Substitutions in a minibinder against the putative hydrolase YcaC

The target was YcaC, a putative bacterial hydrolase. Its site combined short helical stretches with a loop, offering nonpolar side chains and accessible backbone bordered by glutamates.

Target sequence: MTYENFSADNAALLLIDHQVGTMGWAKSMPFEELKRNALMLAKAARILKLPVVLTSSMEEHAQGPLLSELEEILPTEFAGRIKRLGIVNAMDDENFAAAVKATGRKKLIIAGVTNDVCTVYPALSLVRDGFEVQVVADGGASPTAMADDIALRRMDKAGVTLTTTNQLIAELAGSWATPEGGQLVQVLMEAFGD

Starting binder, 81 residues: MDEVEEVIDAIEEAMARAPDAPDNDPNLAQMAFILDNFDRMSDKELLQYLRLLLRYLRRSRPSPRLRRAIRRTRRRYRRRR

Predicted starting complex, target first:
């Protein structure tokens, strides 16, 4: 099997449950760091015109609203977000599963909160269903470091490619010399620069 | 005029208009817990969360736990300004 990079032409991004209350429970990473990474992924998808599915769980409850910057960065996708009512595995939600299929993409990038619940189960389902899946490990977090590590190991063993925000953005860019590559460099510099 | 203070004032007004119920709404208890234990919430996220709470109180009654959480939230917010 020959490795093929994920690109703007072949991949879609799934952003699962970056909600204020939920992120407050995901203590394996500082809140500001998790938020930075999630927004970097959203900005990269906007620049590259990737298909994006946004989803939330129990938005009107303690889990709370999605990060408001997601609406600023991806207004159309935010308006069409899949609002789930407590189904743990997002792929068991008919509307989310339909939105994923509607992307027409077989290479899927997942970032979600928490890694040990809302990310792991749809990632496993998607691999089982024949998708190529990358999980952006630092685009999510878990209540503890151990919970996060065990979830990532489980995904790795199942055939999920584990990546990070910076590594994924570099893969999608393909070249820094393009207009889009230059915009992606700016996303990285703004996120990590002093 | 400070938006976080304005929303806290609105929450306190909403709570004053209704008698307290026992602390038996699990979601309200969770929201109070998050306000008390999420000390890294920025002003932007705090504002979002307080607006959500204000909307939720249109359909739920306040509790003594929530009143204490709101007083502590205002105090912490003022200290970091």
């Amino acid at each position: 099997m020959t490795y093929e990079n994920f690109s703007a032409d072949n991949a879609a991004l799934l952003l699962i449950d970056h909600q204020v209350g939920t992120m407050g429970w995901a203590k394996s990473m500082p809140f500001e760091e998790l938020k930075r990474n999630a927004l970097m992924l959203a900005k990269a998808a906007r620049i590259l015109k990737l298909p994006v599915v946004l989803t939330s769980s129990m938005e009107e409850h303690a889990q709370g609203p999605l990060l408001s910057e997601l609406e600023e960065i991806l207004p159309t996708e935010f308006a069409g977000r899949i609002k789930r009512l407590g189904i743990v595995n997002a792929m068991d939600d008919e509307n989310f599963a339909a939105a994923v299929k509607a992307t027409g993409r077989k290479k899927l990038i997942i970032a979600g909160v928490t890694n040990d619940v809302c990310t792991v189960y749809p990632a496993l389902s998607l691999v089982r269903d024949g998708f190529e899946v990358q999980v952006v490990a630092d685009g999510g977090a878990s209540p503890t470091a151990m919970a996060d590590d065990i979830a990532l190991r489980r995904m790795d063993k199942a055939g999920v490619t584990l990546t990070t925000t910076n590594q994924l953005i570099a893969e999608l860019a393909g070249s820094w010399a393009t207009p889009e590559g230059g915009q992606l460099v700016q996303v990285l510099m703004e996120a990590f620069g002093d | 005029m400070d938006e976080v203070e304005e929303v806290i004032d609105a929450i306190e007004e909403a709570m004053a208009r209704a008698p307290d119920a026992p602390d038996n709404d699990p979601n309200l208890a969770q929201m109070a817990f998050i306000l008390d234990n999420f000390d890294r919430m920025s002003d932007k996220e705090l504002l979002q969360y307080l607006r959500l709470l204000l909307r939720y109180l249109r359909r739920s009654r306040p509790s003594p736990r929530l009143r204490r959480a709101i007083r502590r939230t205002r105090r912490r917010y003022r200290r970091r300004r």

At the start, the binder's second helix lay against the target loop around Ala62, its connecting loop reached target Val20, Gly24 and Phe31, and its third helix ran from target Glu69 and Glu72 toward Glu60. All structures and outcomes here were computed, not measured.

1. Glu45Asp + Gln48Asp + Leu52Asn, all in the third helix, strengthened predicted binding and became the current lead. Asp45 kept its predecessor's contacts, including a salt bridge to target Lys35. Asp48 traded packing against target Pro65 for a hydrogen bond to Ser68, while Asn52 left target Glu60 to bond with the His61 backbone and rest on Pro65. These bonds may have outweighed the lost salt bridges to target Glu60 and Glu69.

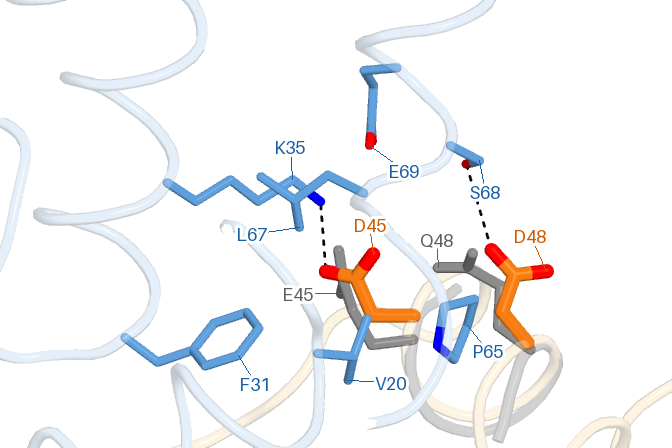
Glu45Asp + Gln48Asp near target Lys35, Pro65 and Ser68, with old side chains gray, new ones orange and target residues blue. These views use one predicted model apiece and draw its polar contacts as dashes; only those that persist from model to model count as bonds in the text.

2. Gln30Ile + Ile34Thr + Tyr49Ser greatly underperformed the current lead in silico and could not be placed reliably. Binder Gln30 and Ile34 had both touched target Trp25, while Tyr49 had spanned target Val20, Gly21, Ala62 and Gly64 and bonded to the Ala62 backbone. Serine probably lacked that reach, though its effect was not isolated.

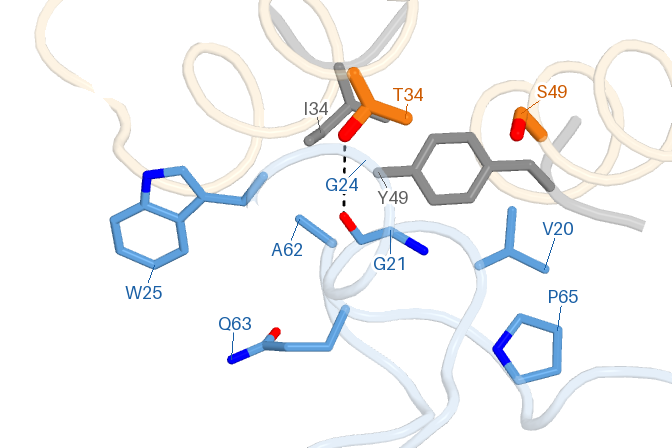
Tyr49Ser + Ile34Thr beside target Val20, Gly21, Trp25 and Ala62.

3. With Asp48Trp + Tyr49Met + Tyr56Ser, predicted binding was far weaker and the pose uncertain. Binder Tyr56 had only grazed the target, so likelier causes were the removal of Tyr49's ring and hydroxyl, or a bulky tryptophan where Asp48 had bonded to target Ser68.

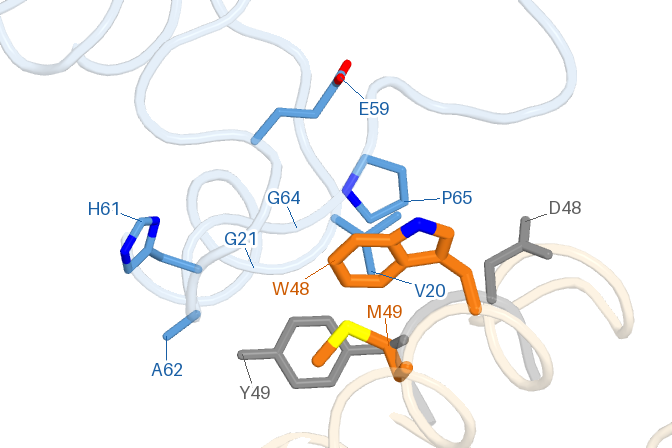
Tyr49Met + Asp48Trp near target Val20, Ala62 and Pro65.

4. Ser42Phe + Asp45Glu also underperformed badly in silico, leaving no dependable pose. Binder Ser42 had skimmed target Glu32 and Lys35, a charged setting that may have suited phenylalanine poorly. The starting design had accommodated Glu45, so its extra length alone was not a clear explanation.

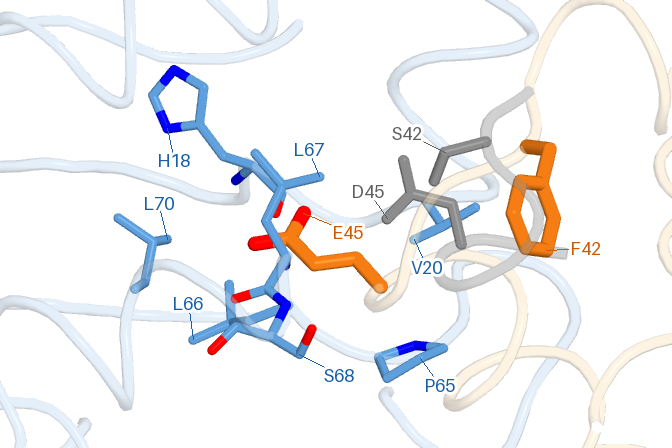
Asp45Glu + Ser42Phe laid onto the earlier pose, near target Val20, Leu67 and Ser68.

5. Arg40Tyr + Arg59His outperformed the current lead in silico and was carried forward. In the binder's loop, Arg40 had hardly reached target Glu32, whereas Tyr40 lay against target Gly24 and Phe31 and hydrogen-bonded to the Val20 backbone. Glycine leaves room for a flat ring, which may explain the fit. Binder position 59 had no lasting contact before or after.

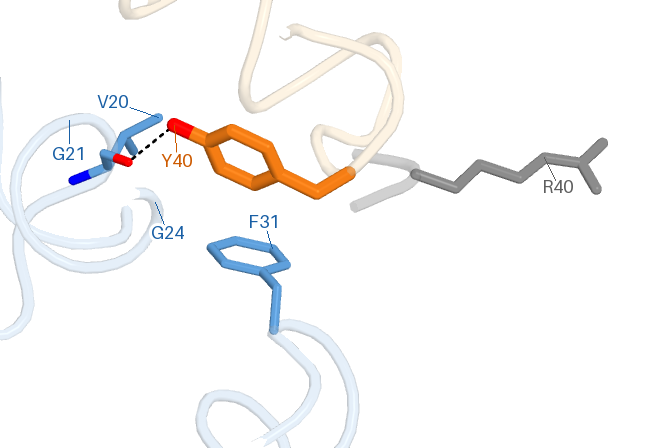
Arg40Tyr with target Val20, Gly21, Gly24 and Phe31.

6. Lys44Arg + Asp48Ser gave stronger predicted binding and became the current lead. Binder Lys44 had paired with target Glu72; Arg44 formed salt bridges with Glu69 and Glu72 and bonded to the side chain and backbone of target Ser68. Ser48 gave up the aspartate's bond to that serine. Arginine's broad, positive tip and the removal of a negative charge both plausibly suited this acidic edge.

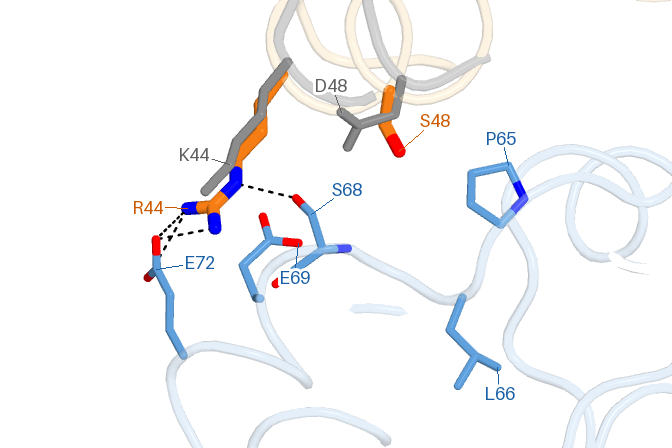
Lys44Arg + Asp48Ser beside target Ser68, Glu69 and Glu72.

7. Ser42Glu + Arg44Gln + Tyr56His weakened predicted binding. Binder Glu42 gained a salt bridge to target Lys35, but neutral Gln44 retained only a bond to target Ser68. His56 stayed marginal, and binder Asn52 lost its bond to target His61. The new charge pair apparently could not repay these losses.

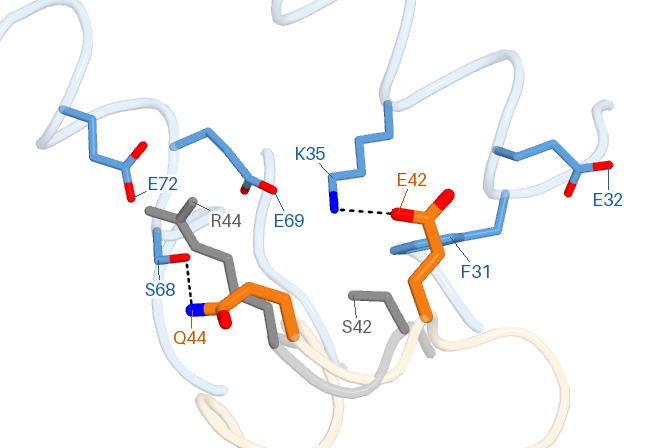
Arg44Gln + Ser42Glu near target Lys35, Ser68, Glu69 and Glu72.

8. Asp45Met + Tyr49Ala severely underperformed in silico, with no trustworthy placement. Methionine could not replace Asp45's salt bridge to target Lys35, and alanine lacked the ring and hydroxyl that had engaged target Ala62. Either loss could have been responsible.

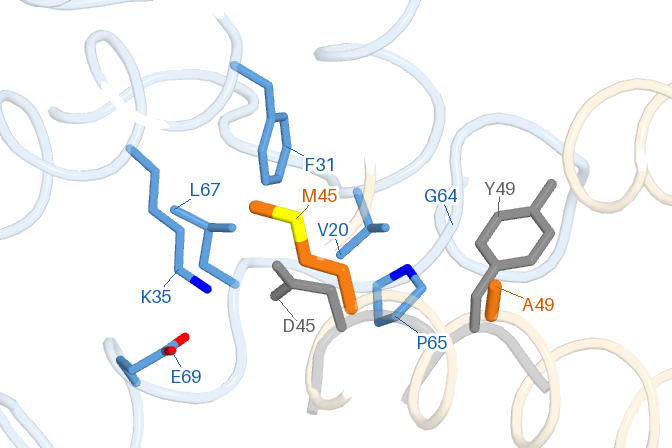
Asp45Met + Tyr49Ala laid onto the earlier pose, near target Val20, Lys35 and Gly64.

9. For Met41Arg + Tyr56His, predicted binding was much weaker. Binder Met41 had rested on target Val20, whereas Arg41 engaged target Glu32, and neighboring Tyr40 lost its hold on target Val20 and Gly24. His56 gained a bond to the target's Glu60 backbone, but disturbing the binder's loop seemingly cost more.

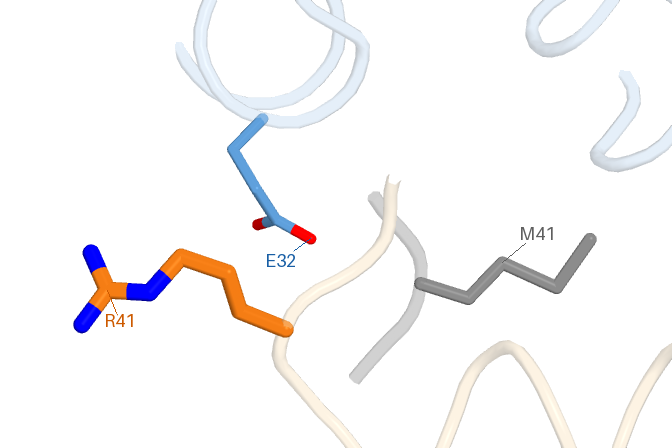
Met41Arg beside target Glu32, with the old binder laid onto the new pose.

10. Met31Gln + Asn52Asp made predicted binding far weaker and left the pose unresolved. Binder Met31 had covered target His61 and Ala62, and Asn52 had bonded to the backbone of target Glu59 and His61. Aspartate lacks the amide's hydrogen-bond donor and may have been repelled by this acidic loop, while glutamine offered a less nonpolar surface.

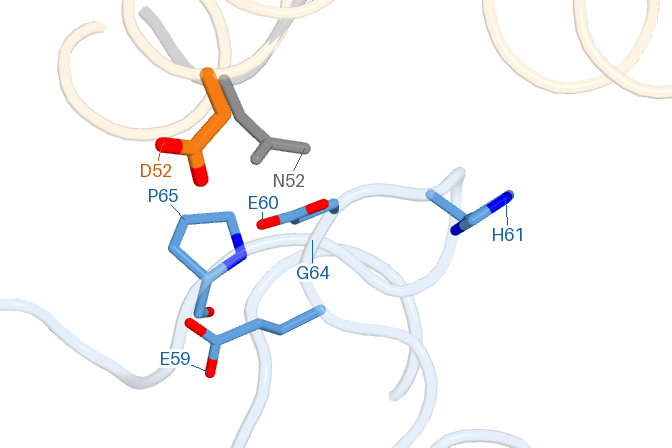
Asn52Asp laid onto the earlier pose, near target Glu59, Glu60 and His61.

11. Tyr40Phe + Arg44Asn + Tyr56Arg underperformed by a wide margin in silico. Binder Phe40 kept the ring's packing but, lacking a hydroxyl, lost the bond to target Val20. Asn44 reached target Ser68 without forming salt bridges. A new bond from Arg56 to the target's Glu60 backbone apparently did not compensate.

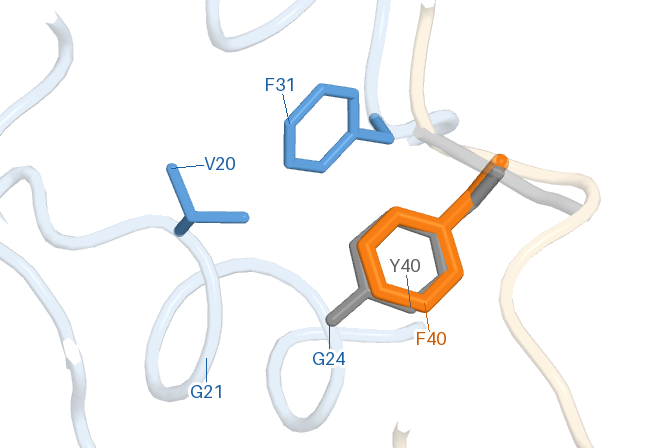
Tyr40Phe against target Val20, Gly24 and Phe31.

12. Tyr40Arg + Arg44Ser + Asp45Glu sharply weakened predicted binding, and no reliable complex emerged. The variant removed both the ring lying on target Phe31 and the charge paired with target Glu69 and Glu72. Those losses were plausible causes, though the longer acid at binder position 45 may have contributed.

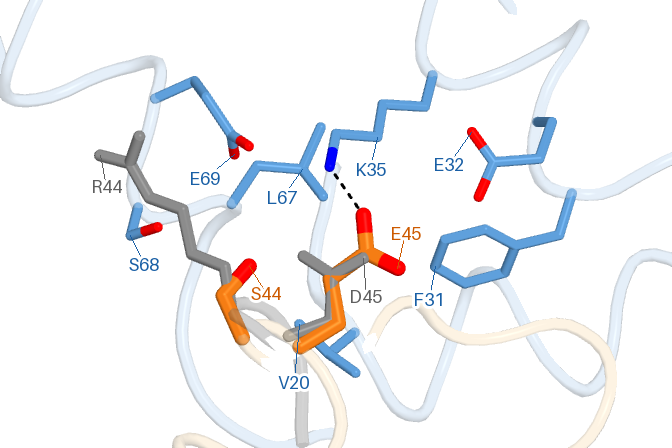
Asp45Glu + Arg44Ser near target Phe31, Lys35, Ser68 and Glu69.

13. Ile34Phe + Asp45Gly heavily underperformed in silico and gave no convincing pose. Binder Ile34 had touched target Ala62, where phenylalanine may have been too large. Glycine removed the side chain that had met target Val20, Phe31 and Lys35, and could also have loosened the third helix.

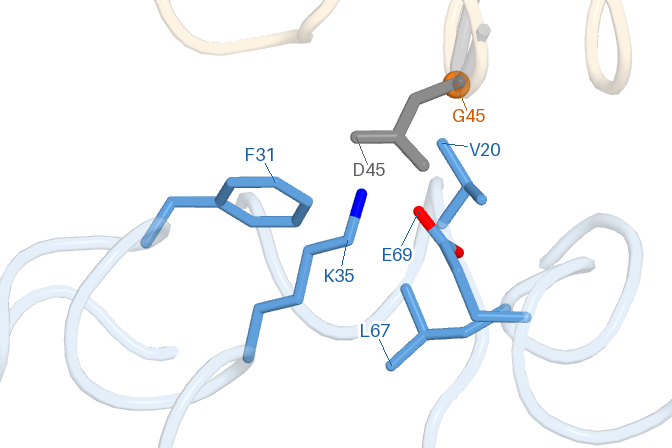
Asp45Gly laid onto the earlier pose, near target Val20, Phe31 and Lys35.

14. With Arg44Asp + Asn52Trp, predicted binding was weaker. Binder Asp44 lost all of arginine's steady contacts, as might be expected of an acid facing glutamates. Trp52 kept the bond to target Glu59 and spread over His61, Gly64 and Pro65, but binder Met31 and Tyr49 each lost some packing.

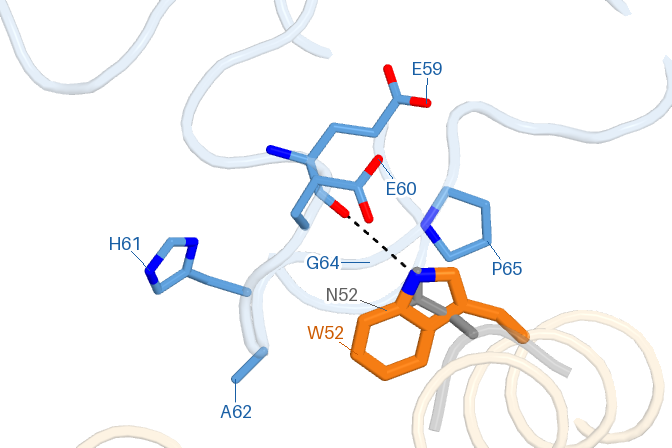
Asn52Trp beside target Glu59, His61, Gly64 and Pro65.

15. Arg44Asp + Asn52Gln likewise underperformed in silico. Binder Gln52 still bonded to target Glu59 but no longer to His61, and Asp44 again found no steady partner. The charge reversal shared with the previous variant was the simplest explanation, although it was never tested alone.

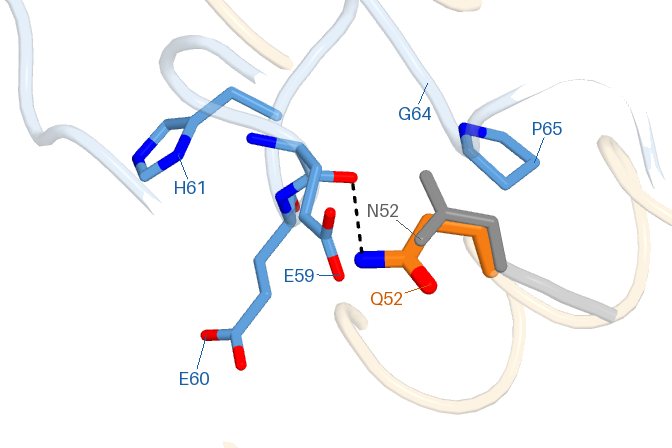
Asn52Gln near target Glu59, Glu60 and Pro65.

16. Ile34Ser + Tyr56Arg produced much weaker predicted binding. Binder Ser34 exchanged packing on target Ala62 for hydrogen bonds to Trp25 and the Gly21 backbone, while Arg56 remained peripheral. Binder Tyr40 meanwhile lost contact with target Val20 and Gly24, suggesting that the new bonds came with a poorer overall fit.

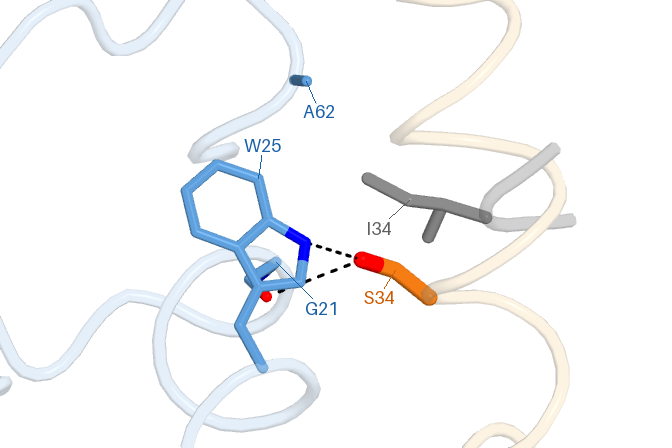
Ile34Ser with target Gly21, Trp25 and Ala62.

17. Met41Glu + Tyr56Phe greatly underperformed in silico. Phe56, like the tyrosine, made little contact. Binder Glu41 left target Val20, and Tyr40 lost both its hydrogen bond and its packing. As with Arg41, a charged replacement appeared to unseat the neighboring ring.

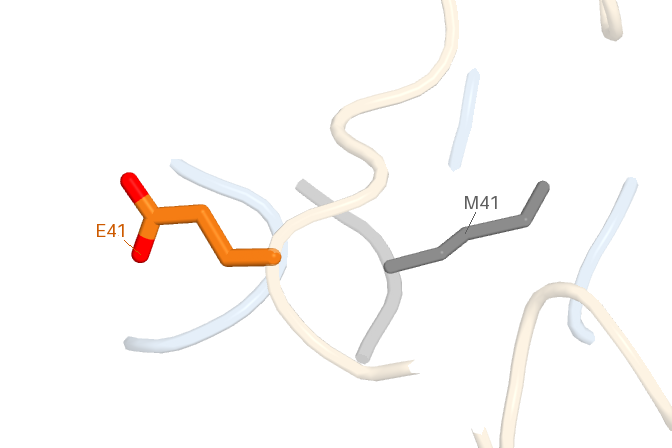
Met41Glu with the old binder laid onto the new pose and no target residue near enough to draw.

The best design was variant 6, carrying Arg40Tyr + Lys44Arg + Glu45Asp + Gln48Ser + Leu52Asn + Arg59His relative to the start. Its predicted binding was far stronger than the starting design's, and its interface was modelled with confidence.

Final sequence: MDEVEEVIDAIEEAMARAPDAPDNDPNLAQMAFILDNFDYMSDRDLLSYLRNLLRYLRHSRPSPRLRRAIRRTRRRYRRRR

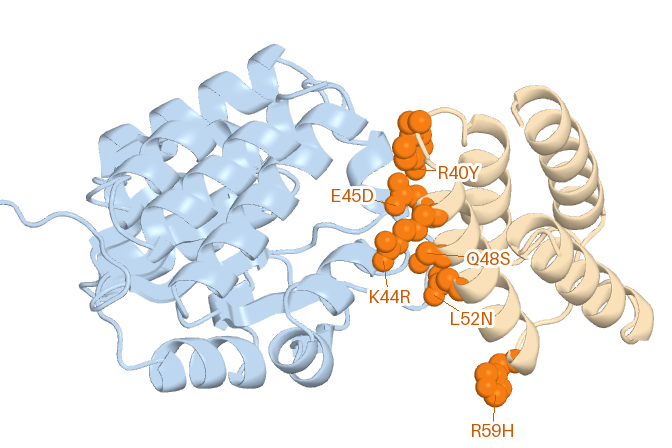
The final complex, with the target pale blue, the binder pale orange and side chains that differ from the start as orange spheres.

The predictions favored binder side chains that combined packing with hydrogen bonds to the target's backbone: Tyr40 at target Val20, Gly24 and Phe31, Tyr49 at target Ala62, and Asn52 along the target loop from Glu59 to Pro65. They also favored arginine at binder position 44, facing target Glu69 and Glu72, and a short acid at 45, facing target Lys35 despite the glutamates nearby. Nonpolar Met31, Ile34 and Met41 supported the binder's interface, with its Asn27 and Gln30 also meeting the target loop.

Because substitutions always came in groups, these individual preferences remain inferences. The predictions argued against shortening or neutralizing binder Arg44 or reversing its charge, removing either anchoring tyrosine, putting a charge at position 41, and gaining a polar contact elsewhere at the cost of unseating Tyr40.